Shaping a minibinder against an archaeal carbonic anhydrase

We begin with a 94-residue minibinder that lies along an exposed strand edge and a neighbouring helix of carbonic anhydrase from Archaeoglobus fulgidus. Every structure and change in binding here comes from computation rather than measurement, so any of them may be mistaken.

The target sequence is: MVLEGSKGKGNEFSGNLAIFCSDERFAFATIDFIKQVLKMDNFDLIVVPGGPAFIAQSEVSLIDRLELLLRAHKIKKIALVAHEDCGYYRSQNPELSTEKIHQKQLDDISKAVKDLNRRGIEVFAFFAFVEGNEVVFKELSSSP

The starting design is: QEVFELKEGEIEVKLPAGVSLIFVKDKDKAYAYLRDANGEKKRIPKNLDKPKKPTNVKVKVEWKDFRVTLKPEIDKVNITVDYKGKRELLELIL

Structure prediction before any mutation:
């Protein structure tokens, strides 16, 4: 468990985690959004194609690594960010319309939020899209 | 476009349908929320601290037929409030 032995300052880890897609059109803007808009100065990262899709889709190897992080770093808050025109979702669903892929992304995030909330974790979920030269992070409805 | 200067305490901006947009500054914390006529609140997921550099990101929140978009700038936040197709522009000086 390398994560427990690697703290640099003798205090606890932040307890913050961000999960988003590696797509370069969105990844750096997402880091900027989390730091400057959500005020998460420090956070762990899980950055993979499809972003949070692995949670709802129950991909075992990524779930195992998430579980390790949750426990080792005592994660209390997670930002989940999906984005428009996701190559991962397109490759899995080549015949679905853009609208149906968007709906599937929303359904998957909703499932992930519910699962993480059941673990006592506060979740902030967003969908990112481009307007002109800006990236807009639309807040998705939070759990009740 | 209306212009407000954020200072210690609360600023209330009245919107249609008995809703208010409220900006709060409490020492080194600054945030915003919407409040309806019944007192129900919706926190806007954005701090109002000055960013250290320009950014190309903004956040959009939808609540009770309101669409609120916040774009941080160096010394201000530009805010667009859309209610049933009617748009209002606000500027909050930080």
């Amino acid at each position: 468990m390398v994560l427990e032995g690697s703290k640099g300052k003798g205090n606890e880890f932040s307890g913050n985690l961000a999960i988003f897609c590696s797509d370069e059109r969105f990844a750096f803007a997402t880091i900027d959004f989390i730091k400057q808009v959500l005020k998460m100065d420090n956070f762990d990262l899980i950055v993979v194609p499809g972003g949070p899709a692995f949670i709802a889709q129950s991909e075992v190897s990524l779930i195992d690594r998430l579980e390790l992080l949750l426990r080792a770093h005592k994660i209390k808050k997670i930002a989940l960010v999906a984005h428009e025109d996701c190559g991962y979702y397109r490759s899995q669903n080549p015949e679905l319309s853009t609208e149906k892929i968007h709906q599937k992304q929303l359904d998957d995030i909703s499932k992930a939020v519910k699962d993480l909330n059941r673990r006592g974790i506060e979740v902030f979920a967003f969908f990112a899209f481009v307007e002109g030269n800006e990236v807009v992070f639309k807040e998705l409805s939070s759990s009740p | 476009q209306e212009v407000f200067e954020l200072k210690e305490g609360e600023i209330e901006v009245k919107l249609p349908a008995g809703v208010s947009l409220i900006f709060v500054k409490d020492k080194d914390k600054a945030y915003a929320y919407l409040r309806d006529a019944n007192g129900e609140k919706k926190r806007i997921p954005k701090n109002l601290d000055k960013p250290k550099k320009p950014t190309n990101v903004k956040v959009k929140v939808e609540w009770k037929d309101f669409r609120v978009t916040l774009k941080p700038e160096i010394d201000k936040v530009n805010i667009t409030v859309d209610y049933k197709g009617k748009r209002e522009l606000l500027e909050l000086i930080l």

Binder residues N56, K58 and K60 hydrogen-bond backbone to backbone with the target's V135, F137 and E139, extending its sheet. The binder's V57 and V59 face a hydrophobic patch formed by target A29, F33, V37 and F137. Salt bridges join binder K42 to target E139, K58 to E131 and E134, E62 to K138, and K71 to E134. A binder loop from P45 to N56 runs past the target helix. Each variant is compared with the working design, the best one so far, and all mutations are in the binder.

The first variant combines K42H and K71R, and predicted affinity decreases sharply. The lysines formed salt bridges with target E139 and E134, and the variant cannot be placed reliably on the target. Histidine is shorter and mostly uncharged, so it may lose the bridge, but we cannot separate the two mutations.

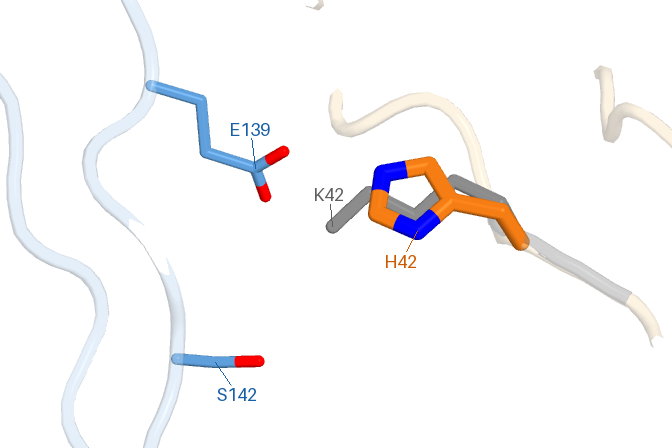
K42H near target E139 and S142, with the variant laid onto the earlier pose, the old side chain gray, the new one orange and target residues blue. In every panel, a dashed line is a polar contact in that particular model; some don't hold up in repeat predictions, and the text doesn't count them.

With K53R alone, predicted affinity is essentially unchanged. The loop lysine only grazed target Q36, whereas arginine makes a salt bridge with target D32. An exposed ion pair competes with water, which may explain why it adds so little.

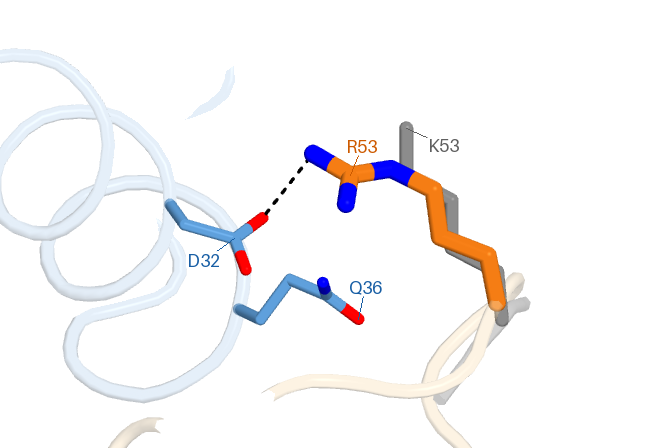
K53R beside target D32 and Q36.

Pairing P51Y with K58Y gives a large decrease in predicted affinity. P51 hardly reached target Q36, but K58 bridged target E131 and E134 from the middle of the paired strand. No dependable pose emerges, though the loss of that positive charge is a reasonable suspect.

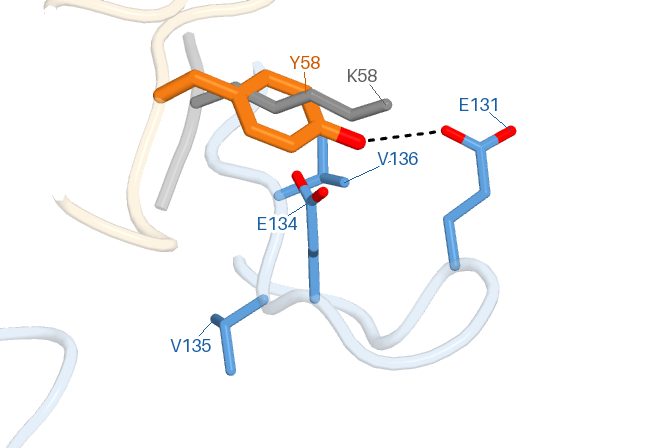
K58Y among target E131, E134, V135 and V136.

Next come N47Q, V59A and E62V, and predicted affinity decreases. N47 held the backbone of target V37, V59 rested against target F33 and V37, and E62 paired with target K138. The new arrangement is uncertain. Alanine would fill less of the hydrophobic patch and valine cannot form a salt bridge, so several losses may add up.

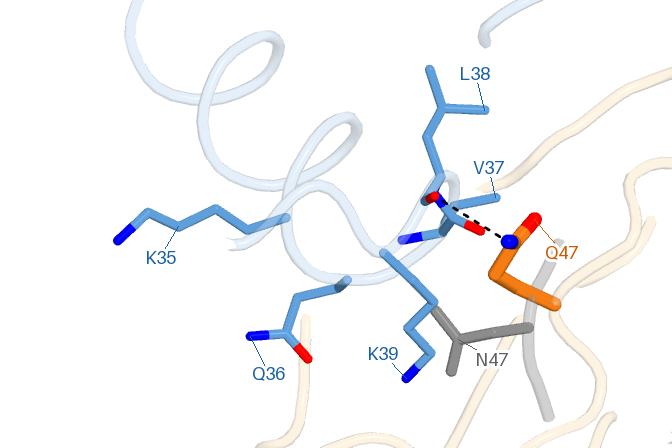
N47Q alongside the target stretch from K35 to K39.

Predicted affinity decreases steeply with V57G, K58R and K60R. All three sit in the strand that pairs with the target, and the variant has no trustworthy pose. The arginines keep their positive charge, while glycine removes the side chain that met target A29, F33 and F137 and tends to destabilize strands. Glycine is thus a plausible cause, though it is not tested alone.

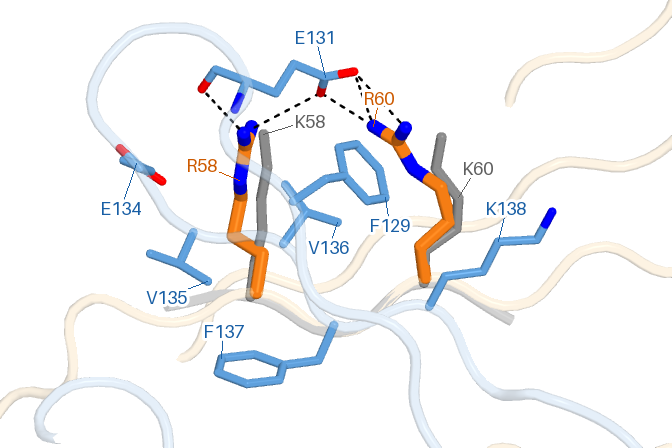
K58R and K60R near target F129, E131 and E134 through K138.

For N56F with K60H, there is again a large decrease in predicted affinity. Both original residues made backbone hydrogen bonds, N56 with target V135 and K60 with target F137 and E139. Such bonds do not require a particular side chain, and with the new placement unresolved, the contacts leave this result unexplained.

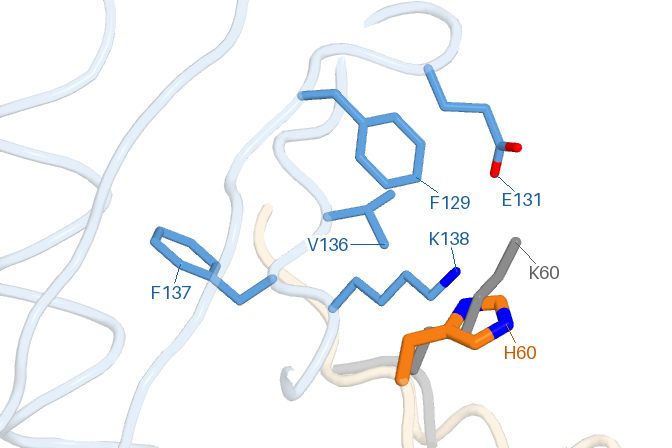
K60H near target F129, E131, V136, F137 and K138.

Now take K58E by itself: predicted affinity decreases sharply. No reliable pose is found, but the chemistry is suggestive, since a lysine that bridged target E131 and E134 becomes an acid they should repel. This single mutation shows how sensitive position 58 is.

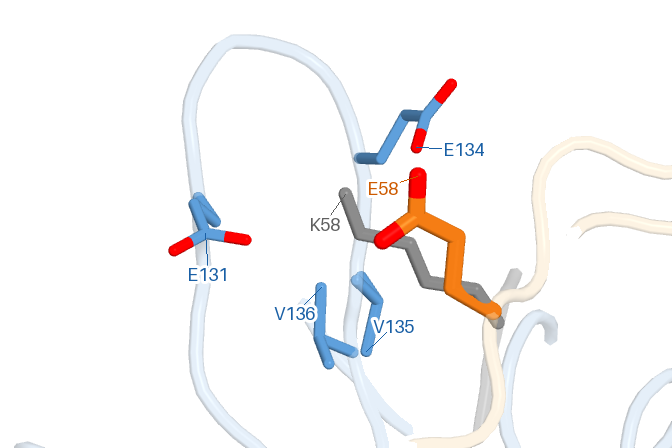
K58E beside target E131, E134, V135 and V136.

K53E together with K60I leaves predicted affinity about where it was. E53 hydrogen-bonds to target Q36, and I60 keeps the strand pairing while adding contact with target F129 and V136. Meanwhile, binder V57 loses touch with target A29. Gains and losses may cancel, and we still hold the starting design.

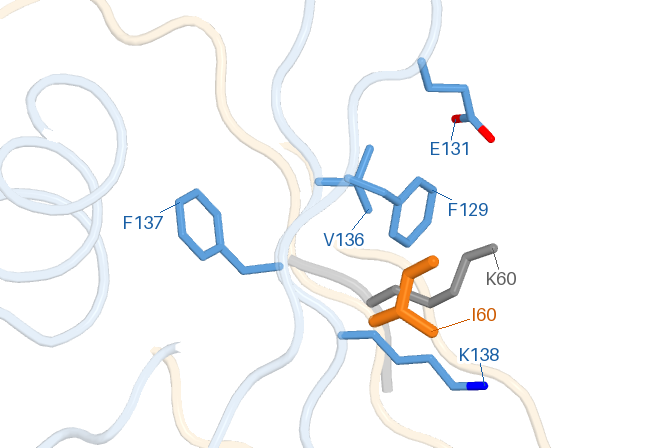
K60I near target F129, E131, V136, F137 and K138.

When we combine K53R, T55S and V59L, predicted affinity increases. R53 bridges to target D32, while S55 weakens the contact that threonine made with that aspartate. In the strand, L59 keeps target F33 and V37 and extends to F126. Since K53R alone made no clear difference, fuller coverage of the hydrophobic patch is an attractive explanation, although V59L is not isolated. This becomes the working design.

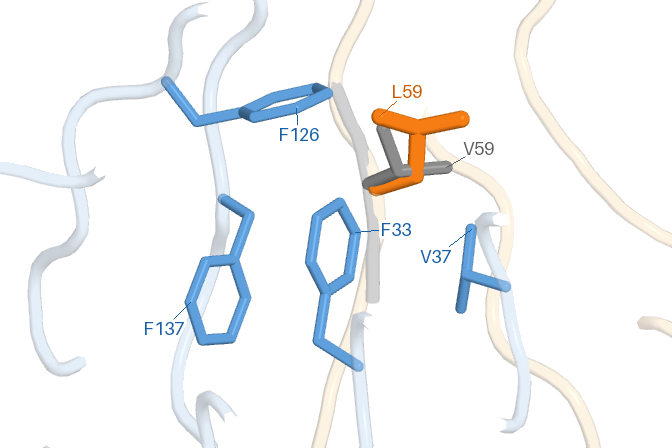
V59L among target F33, V37, F126 and F137.

Adding P51F increases predicted affinity. Proline scarcely met target Q36, whereas the phenylalanine ring lies against both Q36 and V37. The surrounding loop also gains hydrogen bonds through its backbone, from binder K50 to target K39 and from binder K52 and R53 to target Q36. The ring probably helps seat the loop on the helix, and we keep it.

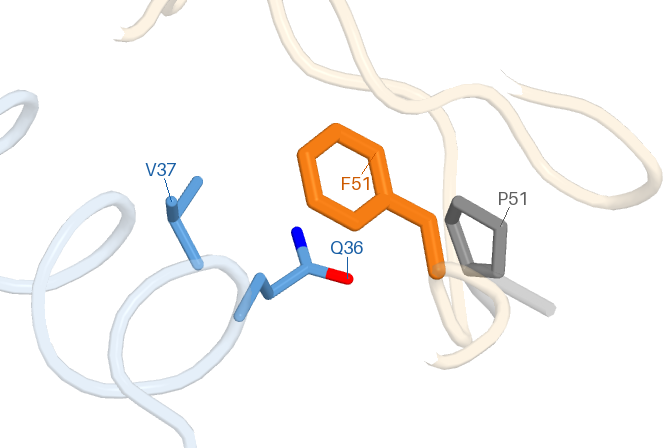
P51F beside target Q36 and V37.

With K46M, predicted affinity increases. In the working design, this loop lysine no longer has a lasting contact with the target. Methionine settles against target V37, and binder N47 recovers its backbone hydrogen bond to that residue. A flexible, nonpolar side chain seems to suit the valine better than a charged one, and M46 is carried forward.

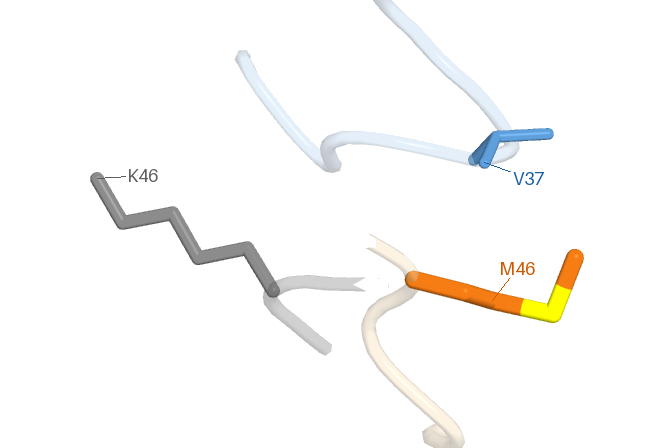
K46M near target V37, with the old binder laid onto the new pose.

K29R makes no appreciable difference to predicted affinity. This strand position lies away from the interface, and neither side chain engages the target, so we keep the lysine.

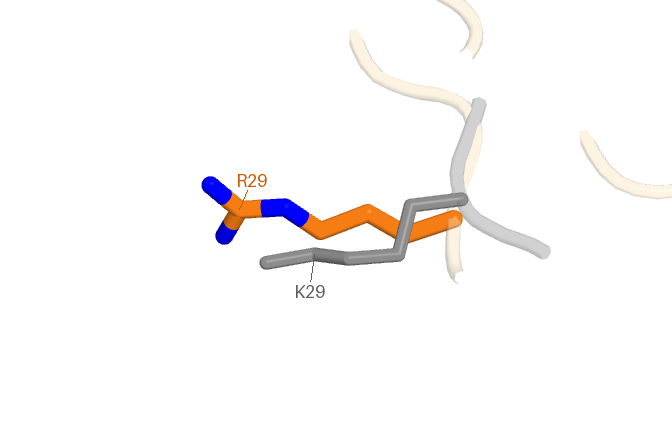
K29R, with no target residue close enough to be drawn.

Under R53T, E62Q and K71N, predicted affinity decreases. T53 still hydrogen-bonds to target Q36 but loses the salt bridge to D32, while Q62 and N71 only brush their former salt-bridge partners, target K138 and E134. These charge pairs appear to matter as a group, though we cannot divide the cost among them.

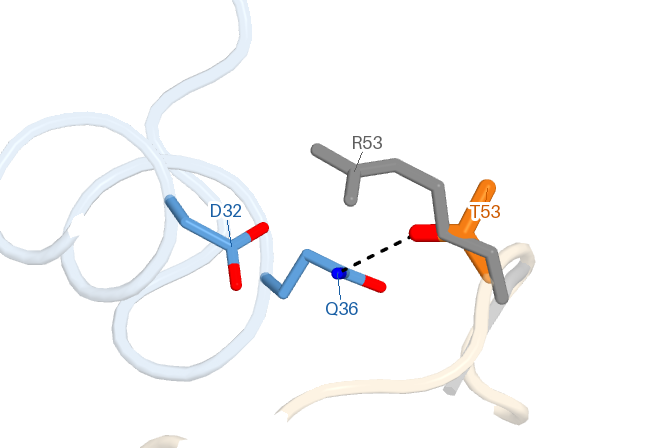
R53T beside target D32 and Q36.

The pair D49S and K60L brings an increase in predicted affinity. In the loop, S49 retains the backbone hydrogen bond to target K39 and adds one through its side chain. L60 preserves the strand pairing and the contacts with target V136 and K138, and also reaches F129, a natural partner for leucine. Binder P45 gains contact with target F124 as well. Either mutation could be responsible, especially as isoleucine reached F129 earlier without a net gain, and both join the working design.

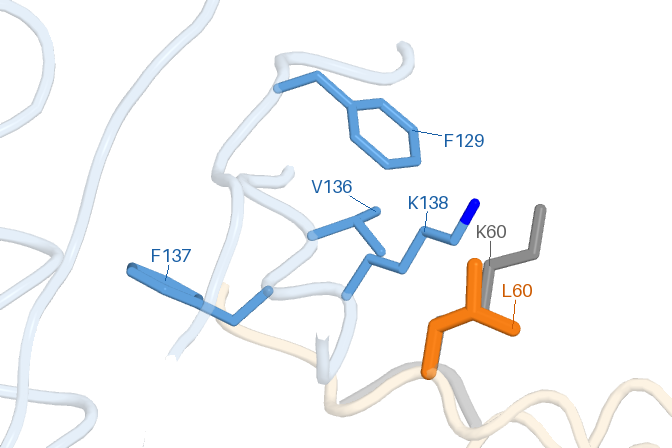
K60L among target F129, V136, F137 and K138.

Predicted affinity holds level with E91L. This strand position has no persistent target contact before or after, so the added hydrophobic surface has no partner there, and we retain E91.

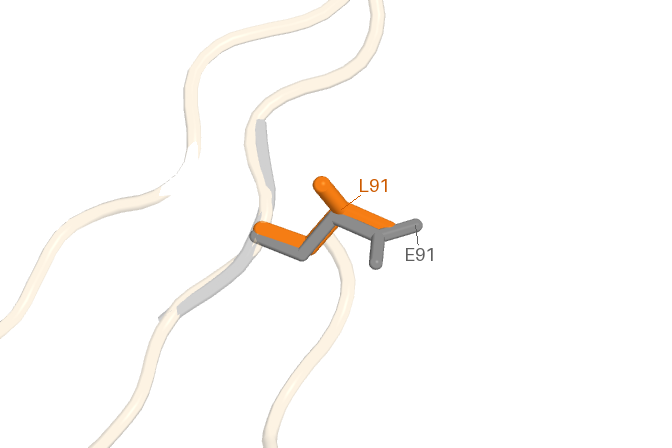
E91L, with no target residue near enough to show.

Combining L70F and E88R leaves predicted affinity much the same. Neither strand position engages the target in either form. Binder K58 loses its contact with target V136, apparently at little cost, and the working design stays as it is.

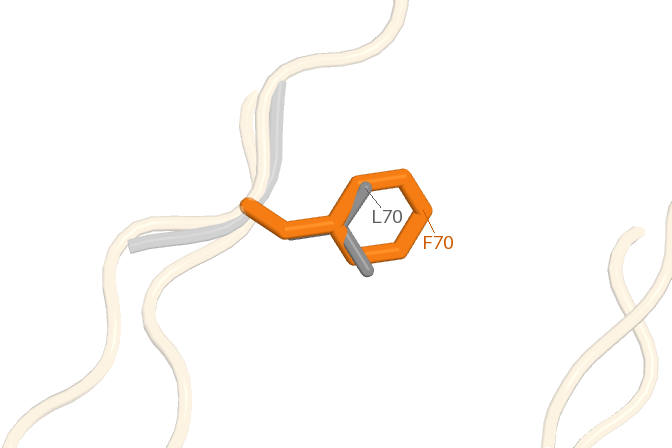
L70F, with no target residue drawn because none is close.

With F51Y, N56S and L59Y, predicted affinity decreases. Y51 keeps target Q36 but loses the contact F51 now makes with K39, and S56 keeps its backbone bond but no longer rests against target E134. Y59 retains leucine's partners and adds a hydrogen bond to target E139, yet binder P45 loses target F126 and E139, and binder N47 loses a hydrogen bond to target K39. The larger ring at 59 may crowd the loop, although the other mutations could contribute.

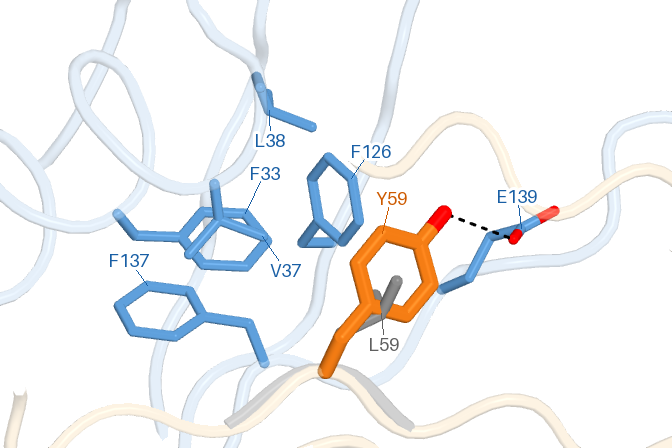
L59Y among target F33, V37, L38, F126, F137 and E139.

For K42E, K50R and S55K, predicted affinity decreases. E42 places a negative charge near target E139, where lysine made a salt bridge, and binder R43 takes over that pairing. K55 lies against target D32 without the hydrogen bond serine has re-formed, and binder R53 loses its bridge there. R50 gains a backbone hydrogen bond to target K39, but binder N47 and S49 lose theirs. Charge repulsion and a disturbed loop may both play a part.

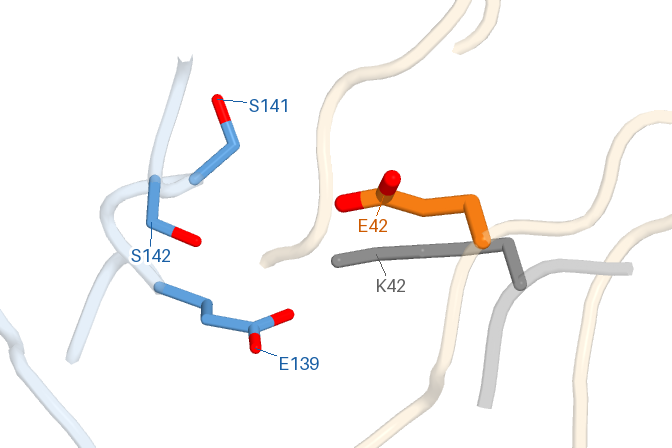
K42E near target E139, S141 and S142.

The best design overall carries K46M, D49S, P51F, K53R, T55S, V59L and K60L. Its predicted affinity is far higher than that of the start, and its interface is modelled with confidence.

Its sequence is: QEVFELKEGEIEVKLPAGVSLIFVKDKDKAYAYLRDANGEKKRIPMNLSKFKRPSNVKLLVEWKDFRVTLKPEIDKVNITVDYKGKRELLELIL

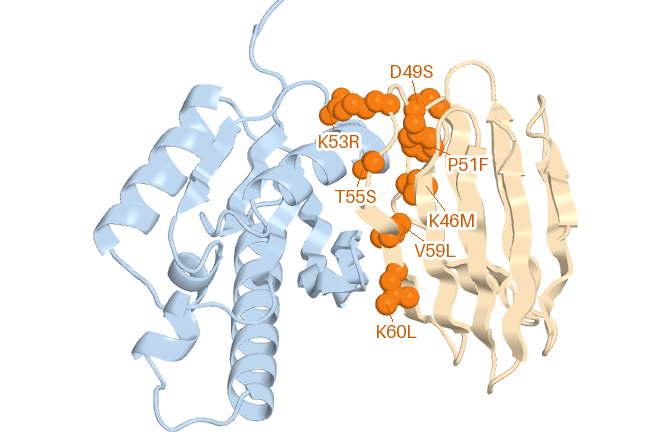
The final complex, with the target pale blue, the binder pale orange and side chains that differ from the start as orange spheres.

So what does this target want? The predictions favor a binder strand that pairs with target V135 through E139 and carries aliphatic side chains: V57 and L59 toward the patch around target F33, V37, F126 and F137, and L60 toward target F129 and V136. They favor lysine at 58, between target E131 and E134, supported by binder K42, E62 and K71 facing the opposite charges of target E139, K138 and E134. In the loop, the best-supported choices are nonpolar M46 and F51 against the target helix, accompanied by S49 at target K39 and R53 and S55 at target D32.

The predictions argue against an acid at 58 and, less directly because the mutations come in groups, against an acid at 42, shrinking 57 or 59, tyrosine at 59, and removing several salt bridges at once. The mutations tried away from the interface offer no predicted gain.